Student: A loop tyrosine stands out in this site on a bacterial SMODS domain-containing nucleotidyltransferase, offering both a ring to lean on and a backbone to hydrogen-bond with. How does the 66-residue minibinder meet it?

The target: MSKRYGRITKALNQYFYNLDSKTANSLQVGSYGRFTGIRGISDLDMLYFLPATAWPRFRDRQSYLLQVVKTEIKKTFKNTDIRGDGQVVVVKFKNQEVEVVPVFSNEDGTFTYPDT

The starting binder: SFLDLTPEEYIEFGREIVAGSDSPRAQRILRRFERRVRRAGRESGSRSAFQRAAIEIVANFLMALQ

Computed backbone of the complex, before any changes:
Amino acid sequence: MSKRYGRITKALNQYFYNLDSKTANSLQVGSYGRFTGIRGISDLDMLYFLPATAWPRFRDRQSYLLQVVKTEIKKTFKNTDIRGDGQVVVVKFKNQEVEVVPVFSNEDGTFTYPDT
Amino acid sequence: SFLDLTPEEYIEFGREIVAGSDSPRAQRILRRFERRVRRAGRESGSRSAFQRAAIEIVANFLMALQ
């Protein structure tokens, strides 16, 4: 479970930050679902926070953002089915799906998700 | 899916995360989260627009609580 989150995070950190980290810039939302018991929350497993400097590339290009995120995760999980689906990237492991939501860090410490 | 939650379900999520805390800061963050979720629920013209707003609102909420 957490090993796959770390490998996804590392792949994105290498691409977006040139950073070798399995933990930076991500938040595992699935752990909150275990505490709350809210139905449906178990399907969103993580947020990933892109740097503010990437915003001009992806603003108003939500589908392109998902395509880039999918491509970069695929480099680590070459034999895994990965799809953009609505607002998320879904990584379809044999026994599990991991939903990854990319979101942008703003310079003021807030976060933004692009329009279509 | 987490993105399929209604405004009321997002509010329940926020309340459960803050549950057991009397911190004035955490309660302020929760109240802001609730207001923003309700506003997005009223103002979004489509399900996908609400989902995009909810992602921002949830990300800001969780990171503020860190």
């Amino acid at each position: 479970m957490s090993k796959r989150y770390g490998r996804i995070t590392k792949a994105l950190n290498q691409y977006f930050y040139n950073l070798d980290s399995k933990t930076a810039n991500s938040l595992q939302v699935g752990s909150y679902g275990r505490f709350t018991g809210i139905r449906g929350i178990s399907d969103l497993d993580m947020l990933y926070f892109l740097p503010a400097t990437a915003w001009p590339r992806f603003r108003d290009r939500q589908s392109y953002l998902l395509q880039v995120v999918k491509t970069e995760i695929k480099k680590t999980f070459k034999n895994t089915d990965i799809r953009g689906d609505g607002q998320v990237v879904v990584v379809k492991f044999k026994n599990q799906e991991v939903e990854v939501v990319p979101v942008f860090s703003n310079e003021d410490g807030t976060f933004t998700y692009p329009d279509t | 899916s987490f993105l399929d939650l209604t405004p009321e379900e997002y509010i329940e999520f926020g309340r459960e995360i803050v549950a057991g805390s009397d911190s004035p800061r955490a309660q302020r963050i929760l109240r802001r989260f609730e207001r923003r979720v309700r506003r997005a629920g009223r103002e979004s013209g489509s399900r996908s627009a609400f989902q995009r707003a909810a992602i921002e609102i949830v990300a800001n909420f969780l990171m503020a609580l860190q």

Tutor: The structures here are computed rather than measured, so every effect on binding is a prediction. That tyrosine is target Y113, met by R52, I55 and E56 of the binder's third helix. Further along, binder A59, L62 and M63 cover a hydrophobic surface that includes target L27, F49, V103 and F111. The binder's opening loop and first helix reach target I38, G40 and I41.

Student: What does G41A+M63L do to the binder?

Tutor: It is predicted to be very damaging. L63 keeps methionine's contacts with target F49 and F111 and adds L27, but binder N60 loses its hydrogen bond to the F111 backbone. Binder position 41, in helix 2, has no lasting target contact either way. Either substitution could be responsible.

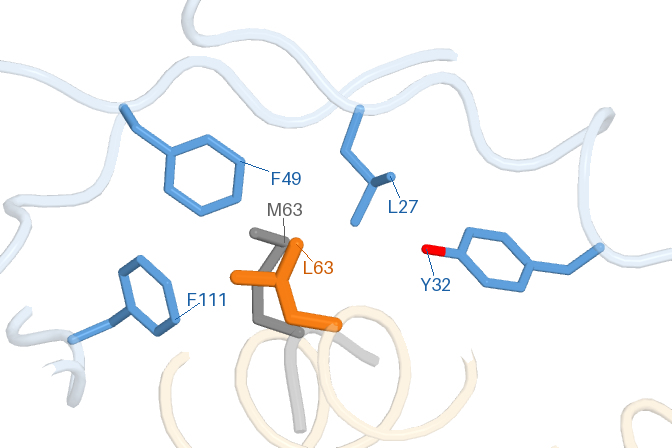
M63L, with the old side chain gray, the new one orange, and target L27, Y32, F49 and F111 blue. These views use one predicted model apiece and draw its polar contacts as dashes; the text follows the consensus of the predictions, so the two can differ.

Student: And R36H+V58I?

Tutor: The predicted effect is positive, and this becomes the working design, on which further substitutions are made. Neither position 36 in helix 2 nor 58 in helix 3 steadily touches the target, before or after, so contacts don't explain the gain.

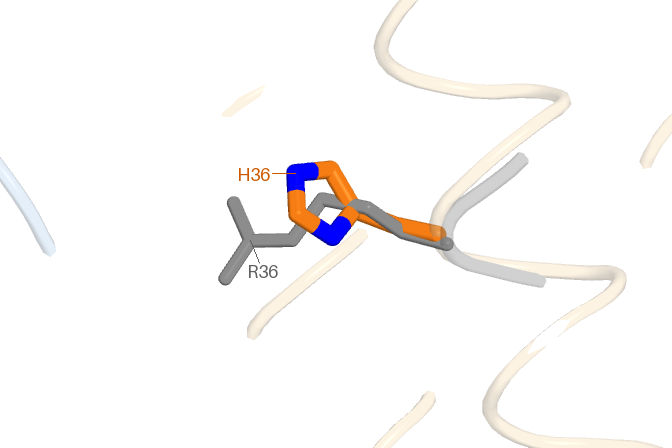
R36H, with no target residue near enough to draw.

Student: What about R52Q+I55N?

Tutor: That design is predicted to bind far worse, and it cannot be placed reliably on the target. R52 has a salt bridge to target D115, while I55 rests against target Q87, V101, V103 and Y113. Removing the charge and putting an amide on a largely nonpolar patch may both hurt.

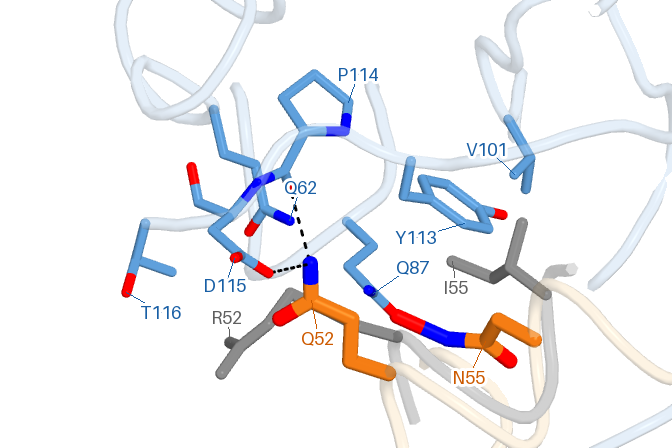
R52Q+I55N among target Q87, V101, Y113 and D115.

Student: How does E56Q+M63L fare?

Tutor: It is computed to be strongly unfavorable. The binder shifts: Q56 hydrogen-bonds to the backbone of target F104, where E56 uses that of Y113, position 63 loses target F111, and binder R52 loses its salt bridge. M63L now features in two large losses, though never alone.

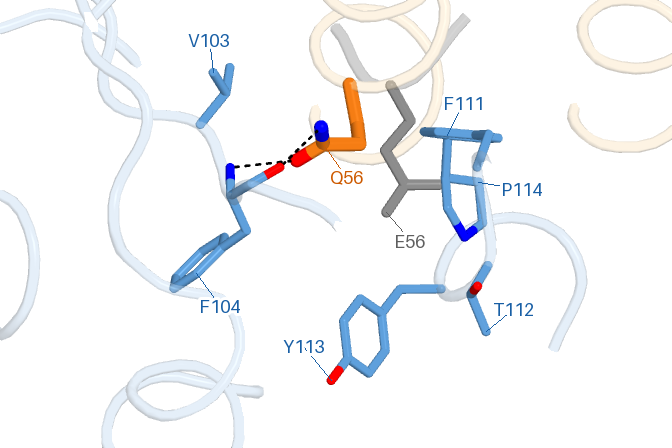
E56Q near target F104, T112 and Y113.

Student: What comes of Y10L+Q66L?

Tutor: It is predicted to be advantageous, and both substitutions join the working design. Position 10 in helix 1 has no steady contact, and the terminal residue goes from grazing target L27 to grazing Y32. Elsewhere, binder E16 trades target T36 for F35, and binder Q51 gains a hydrogen bond to target Q87. Leucine may suit the nonpolar edge, but the direct contacts explain little.

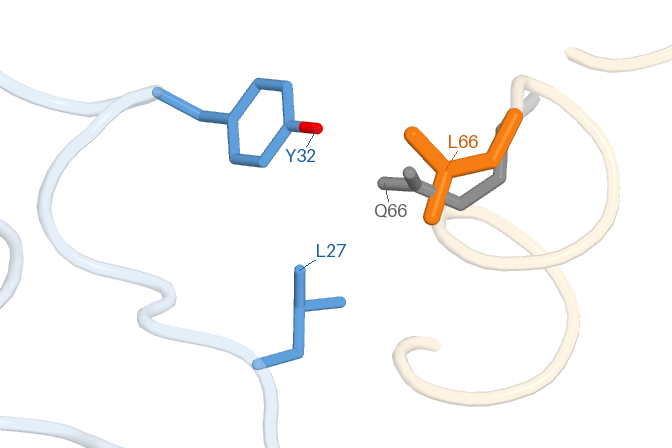
Q66L beside target L27 and Y32.

Student: And L3M+E16R?

Tutor: The predicted effect is negative. In the opening loop, L3 leans on target Q87, whereas M3 finds no steady partner. In helix 1, E16 lies against target F35, while R16 turns to T36 and bonds to its backbone. A new hydrogen bond evidently need not improve a design.

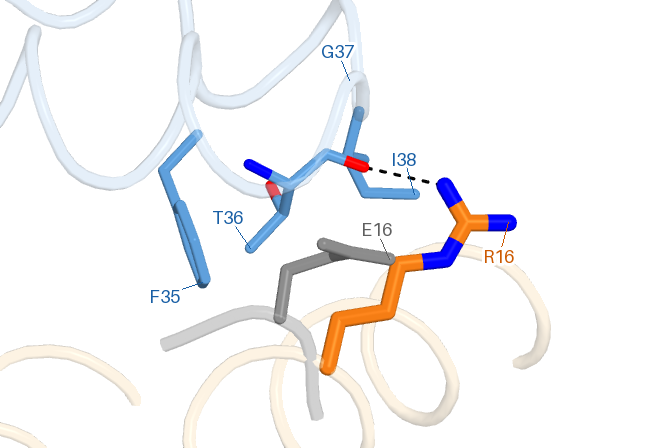
E16R with target F35, T36 and I38.

Student: What does L3V+S48T give?

Tutor: A design predicted to bind much worse. The shorter V3 touches target V88 instead of Q87, and position 48 only brushes Q87 as either residue. Binder Q51 loses its hydrogen bond to Q87 and R52 its packing there, suggesting a loosened hold around that target glutamine.

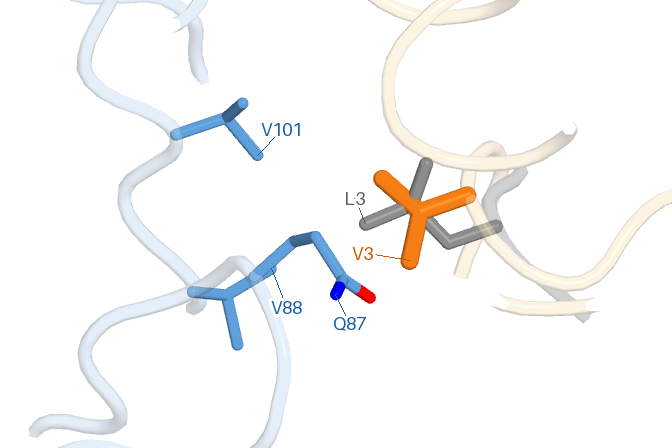
L3V near target Q87, V88 and V101.

Student: How about L5I+Q51R?

Tutor: It is computed to be highly unfavorable. R51 preserves glutamine's packing and hydrogen bond with target Q87, while loop position 5 moves from target I38 to G40 and I41. Binder L3, E16 and A59 lose target Q87, F35 and V103 respectively, so the cost may be spread across the interface.

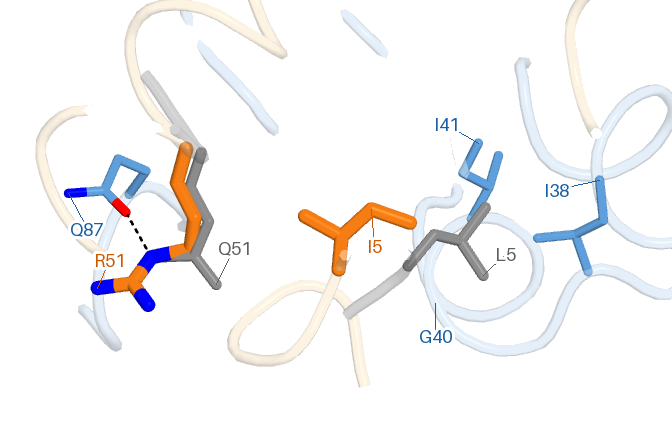
L5I+Q51R with target I38, G40, I41 and Q87.

Student: And E9F+L62I?

Tutor: The predicted effect is strongly negative, with no dependable binding arrangement. E9 has no steady contact in the working design, but L62 nestles against target L27, V29 and Y32. Isoleucine branches closer to the backbone and may fit there poorly, although the new ring in helix 1 could also be at fault.

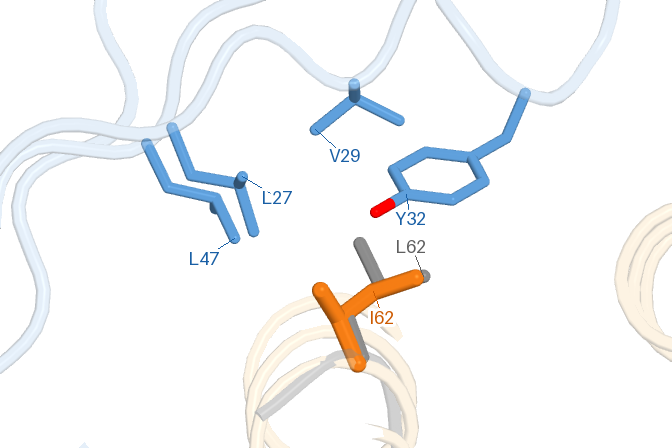
L62I laid onto the earlier design's pose, with target L27, V29, Y32 and L47.

Student: What happens with L3Y+I55V?

Tutor: It is predicted to be very damaging. V55, one carbon smaller, keeps target Q87, V101 and Y113 but no longer reaches V103. Y3 merely skims target Q87, where leucine sits snugly. Both substitutions thin the packing, which plausibly explains the loss.

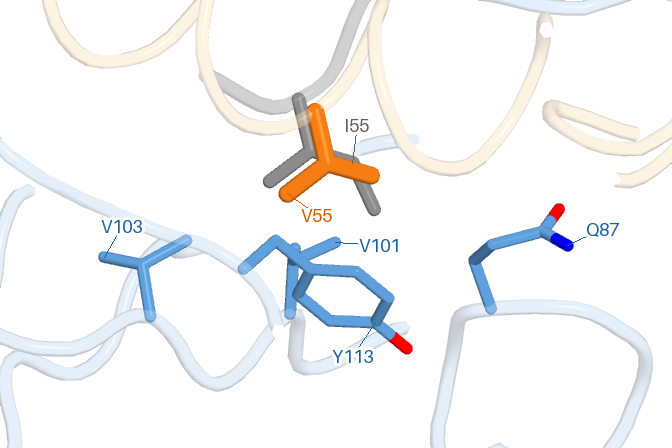
I55V facing target Q87, V101, V103 and Y113.

Student: And L3Y+R52F?

Tutor: This design is predicted to bind far worse, and its position on the target is uncertain. L3 and R52 both contact target Q87 in the working design, and R52 also meets target Y113. Rigid rings may fit badly where those more flexible side chains lie.

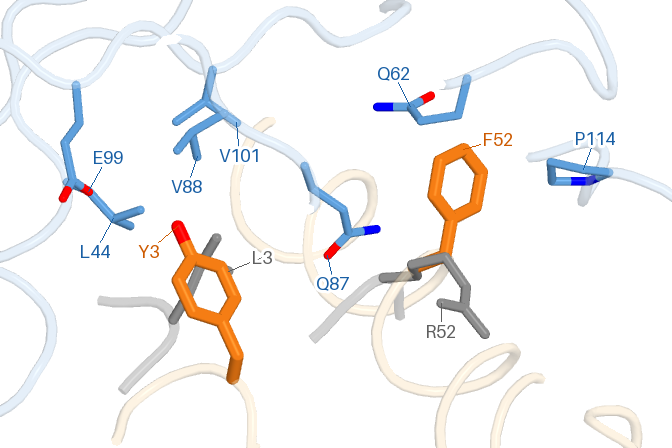
L3Y+R52F with target Q62, Q87, V88 and P114.

Student: What about L5F+F13A?

Tutor: It is computed to be unfavorable. F5 gives up leucine's packing against target I38 and only grazes I41. A13 picks up target I38, where phenylalanine just brushes V29, but binder E16 loses target F35 and binder R52 loses target Q87. The new contact seemingly doesn't repay those losses.

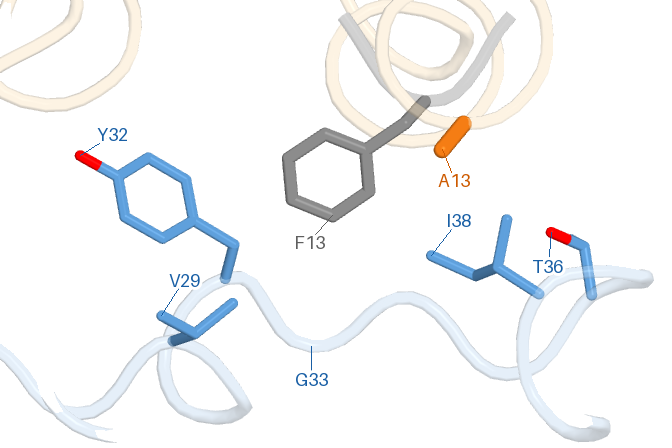
F13A near target V29, Y32 and I38.

Student: How does L3I+A59V do?

Tutor: The predicted effect is strongly negative, and no trustworthy pose emerges. A59 points its methyl group at target V103 and F111, so valine may crowd a close approach of helix 3. Isoleucine might also disturb binder L3's contact with target Q87.

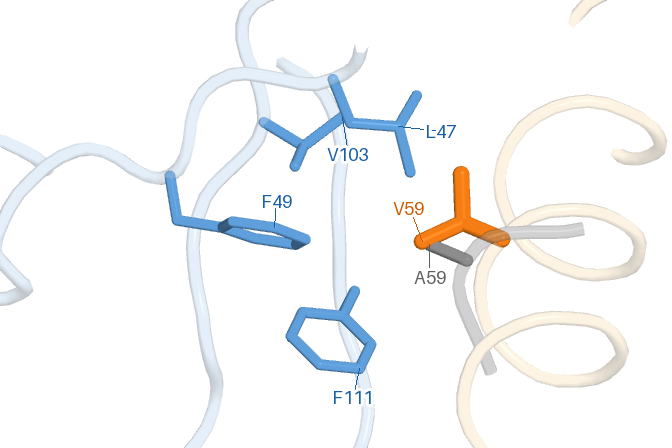
A59V with target L47, F49, V103 and F111.

Student: And A59V+L62V?

Tutor: It is predicted to be severely damaging. V59 retains target V103 and F111 and adds L47, while V62 keeps target V29 but exchanges L27 and Y32 for F35. The binder shifts, and its Q51 lets go of target Q87. That fits crowding at 59, shorter reach at 62, or both.

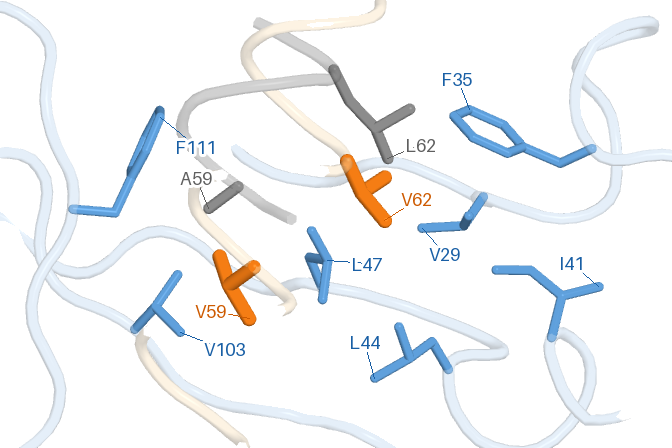
A59V+L62V among target V29, F35, L47, V103 and F111.

Student: What does F2D+Q51F do?

Tutor: That design is predicted to bind much worse. F2 lies against target V29, D45 and L47, whereas D2 holds nothing steadily, perhaps because a carboxylate suits neither nonpolar nor acidic neighbors. F51 touches target L44, Q87 and V88 but cannot make glutamine's hydrogen bond, and binder L3 and I55 both lose Q87.

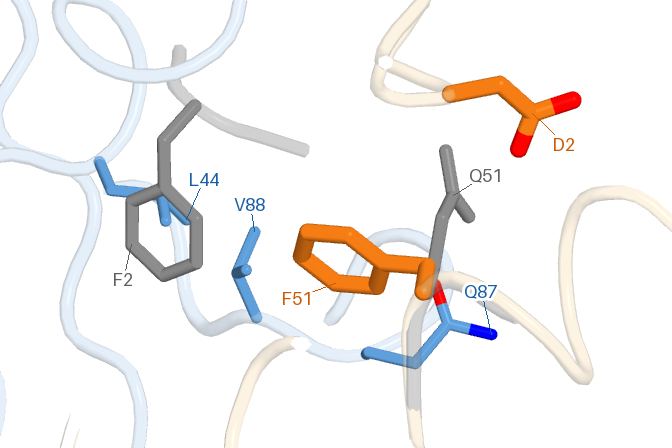
F2D+Q51F, the old binder laid onto the new pose, with target L44, Q87 and V88.

Student: How about F13Y+A59N?

Tutor: It is computed to be highly unfavorable, leaving no reliable placement. F13 has only a glancing contact with target V29, while A59 sits against target V103 and F111. A larger, polar asparagine probably suits that spot poorly, though tyrosine's share is unknown.

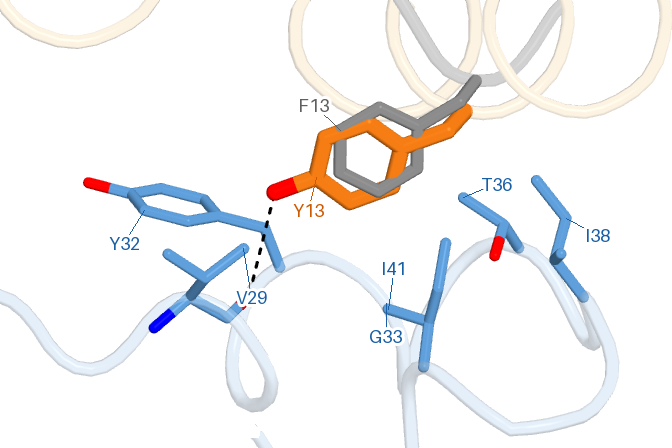
F13Y near target V29, Y32, I38 and I41.

Student: And F13M+E56V?

Tutor: It is predicted to be advantageous, and both substitutions are kept. The flexible M13 settles against target G40 and I41, where phenylalanine only grazes V29, and binder F2 and I17 gain contacts on the same target loop. V56 keeps target T112 and Y113 but gives up the hydrogen bond to the Y113 backbone, and binder N60 loses its bond to target F111. Better nonpolar packing may outweigh those bonds, though neither substitution can be credited alone.

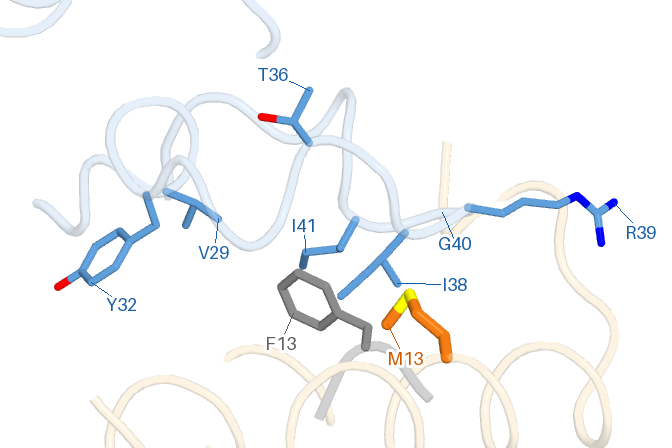
F13M with target V29, I38, G40 and I41.

Student: Which design is best overall?

Tutor: The one carrying Y10L+F13M+R36H+E56V+V58I+Q66L, which is predicted to bind far better than the start, with a confidently modeled interface.

Its sequence: SFLDLTPEELIEMGREIVAGSDSPRAQRILRRFERHVRRAGRESGSRSAFQRAAIVIIANFLMALL

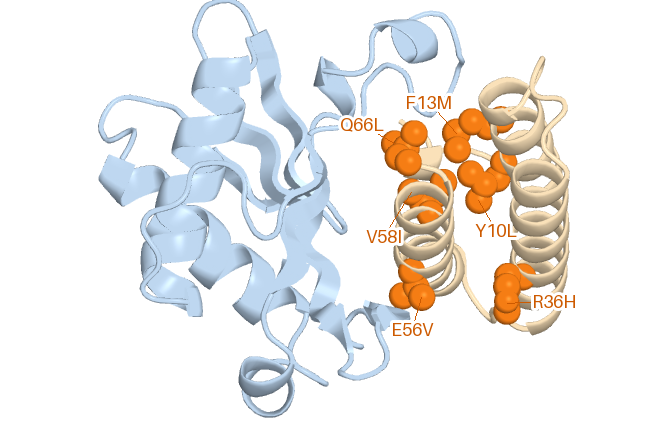
The final complex, with the target pale blue, the binder pale orange, and side chains that differ from the start as orange spheres.

Student: So what does this target want from a binder?

Tutor: The predictions favor a helix with a closely fitted nonpolar face. Binder I55 reaches target V101, V103 and Y113, binder V56 lies on target T112 and Y113, and the small A59 sits against target V103 and F111. Binder L62, M63 and L66 cover the patch around target L27. At the polar end, the favored binder residues are Q51, hydrogen-bonded to target Q87, and R52, paired with target D115.

Around the target loop from I38 to I41, the predictions favor hydrophobic binder residues F2, M13 and I17, with binder E9 forming a salt bridge to target R39. Binder L3 adds a contact with target Q87.

They disfavor designs with more bulk at binder position 59, a smaller or polar residue at 55, branching near the backbone at 62, leucine at 63, aspartate at 2, or replacements for L3, L5, Q51 or R52. Because the substitutions come in pairs, each of these single-position preferences remains an inference.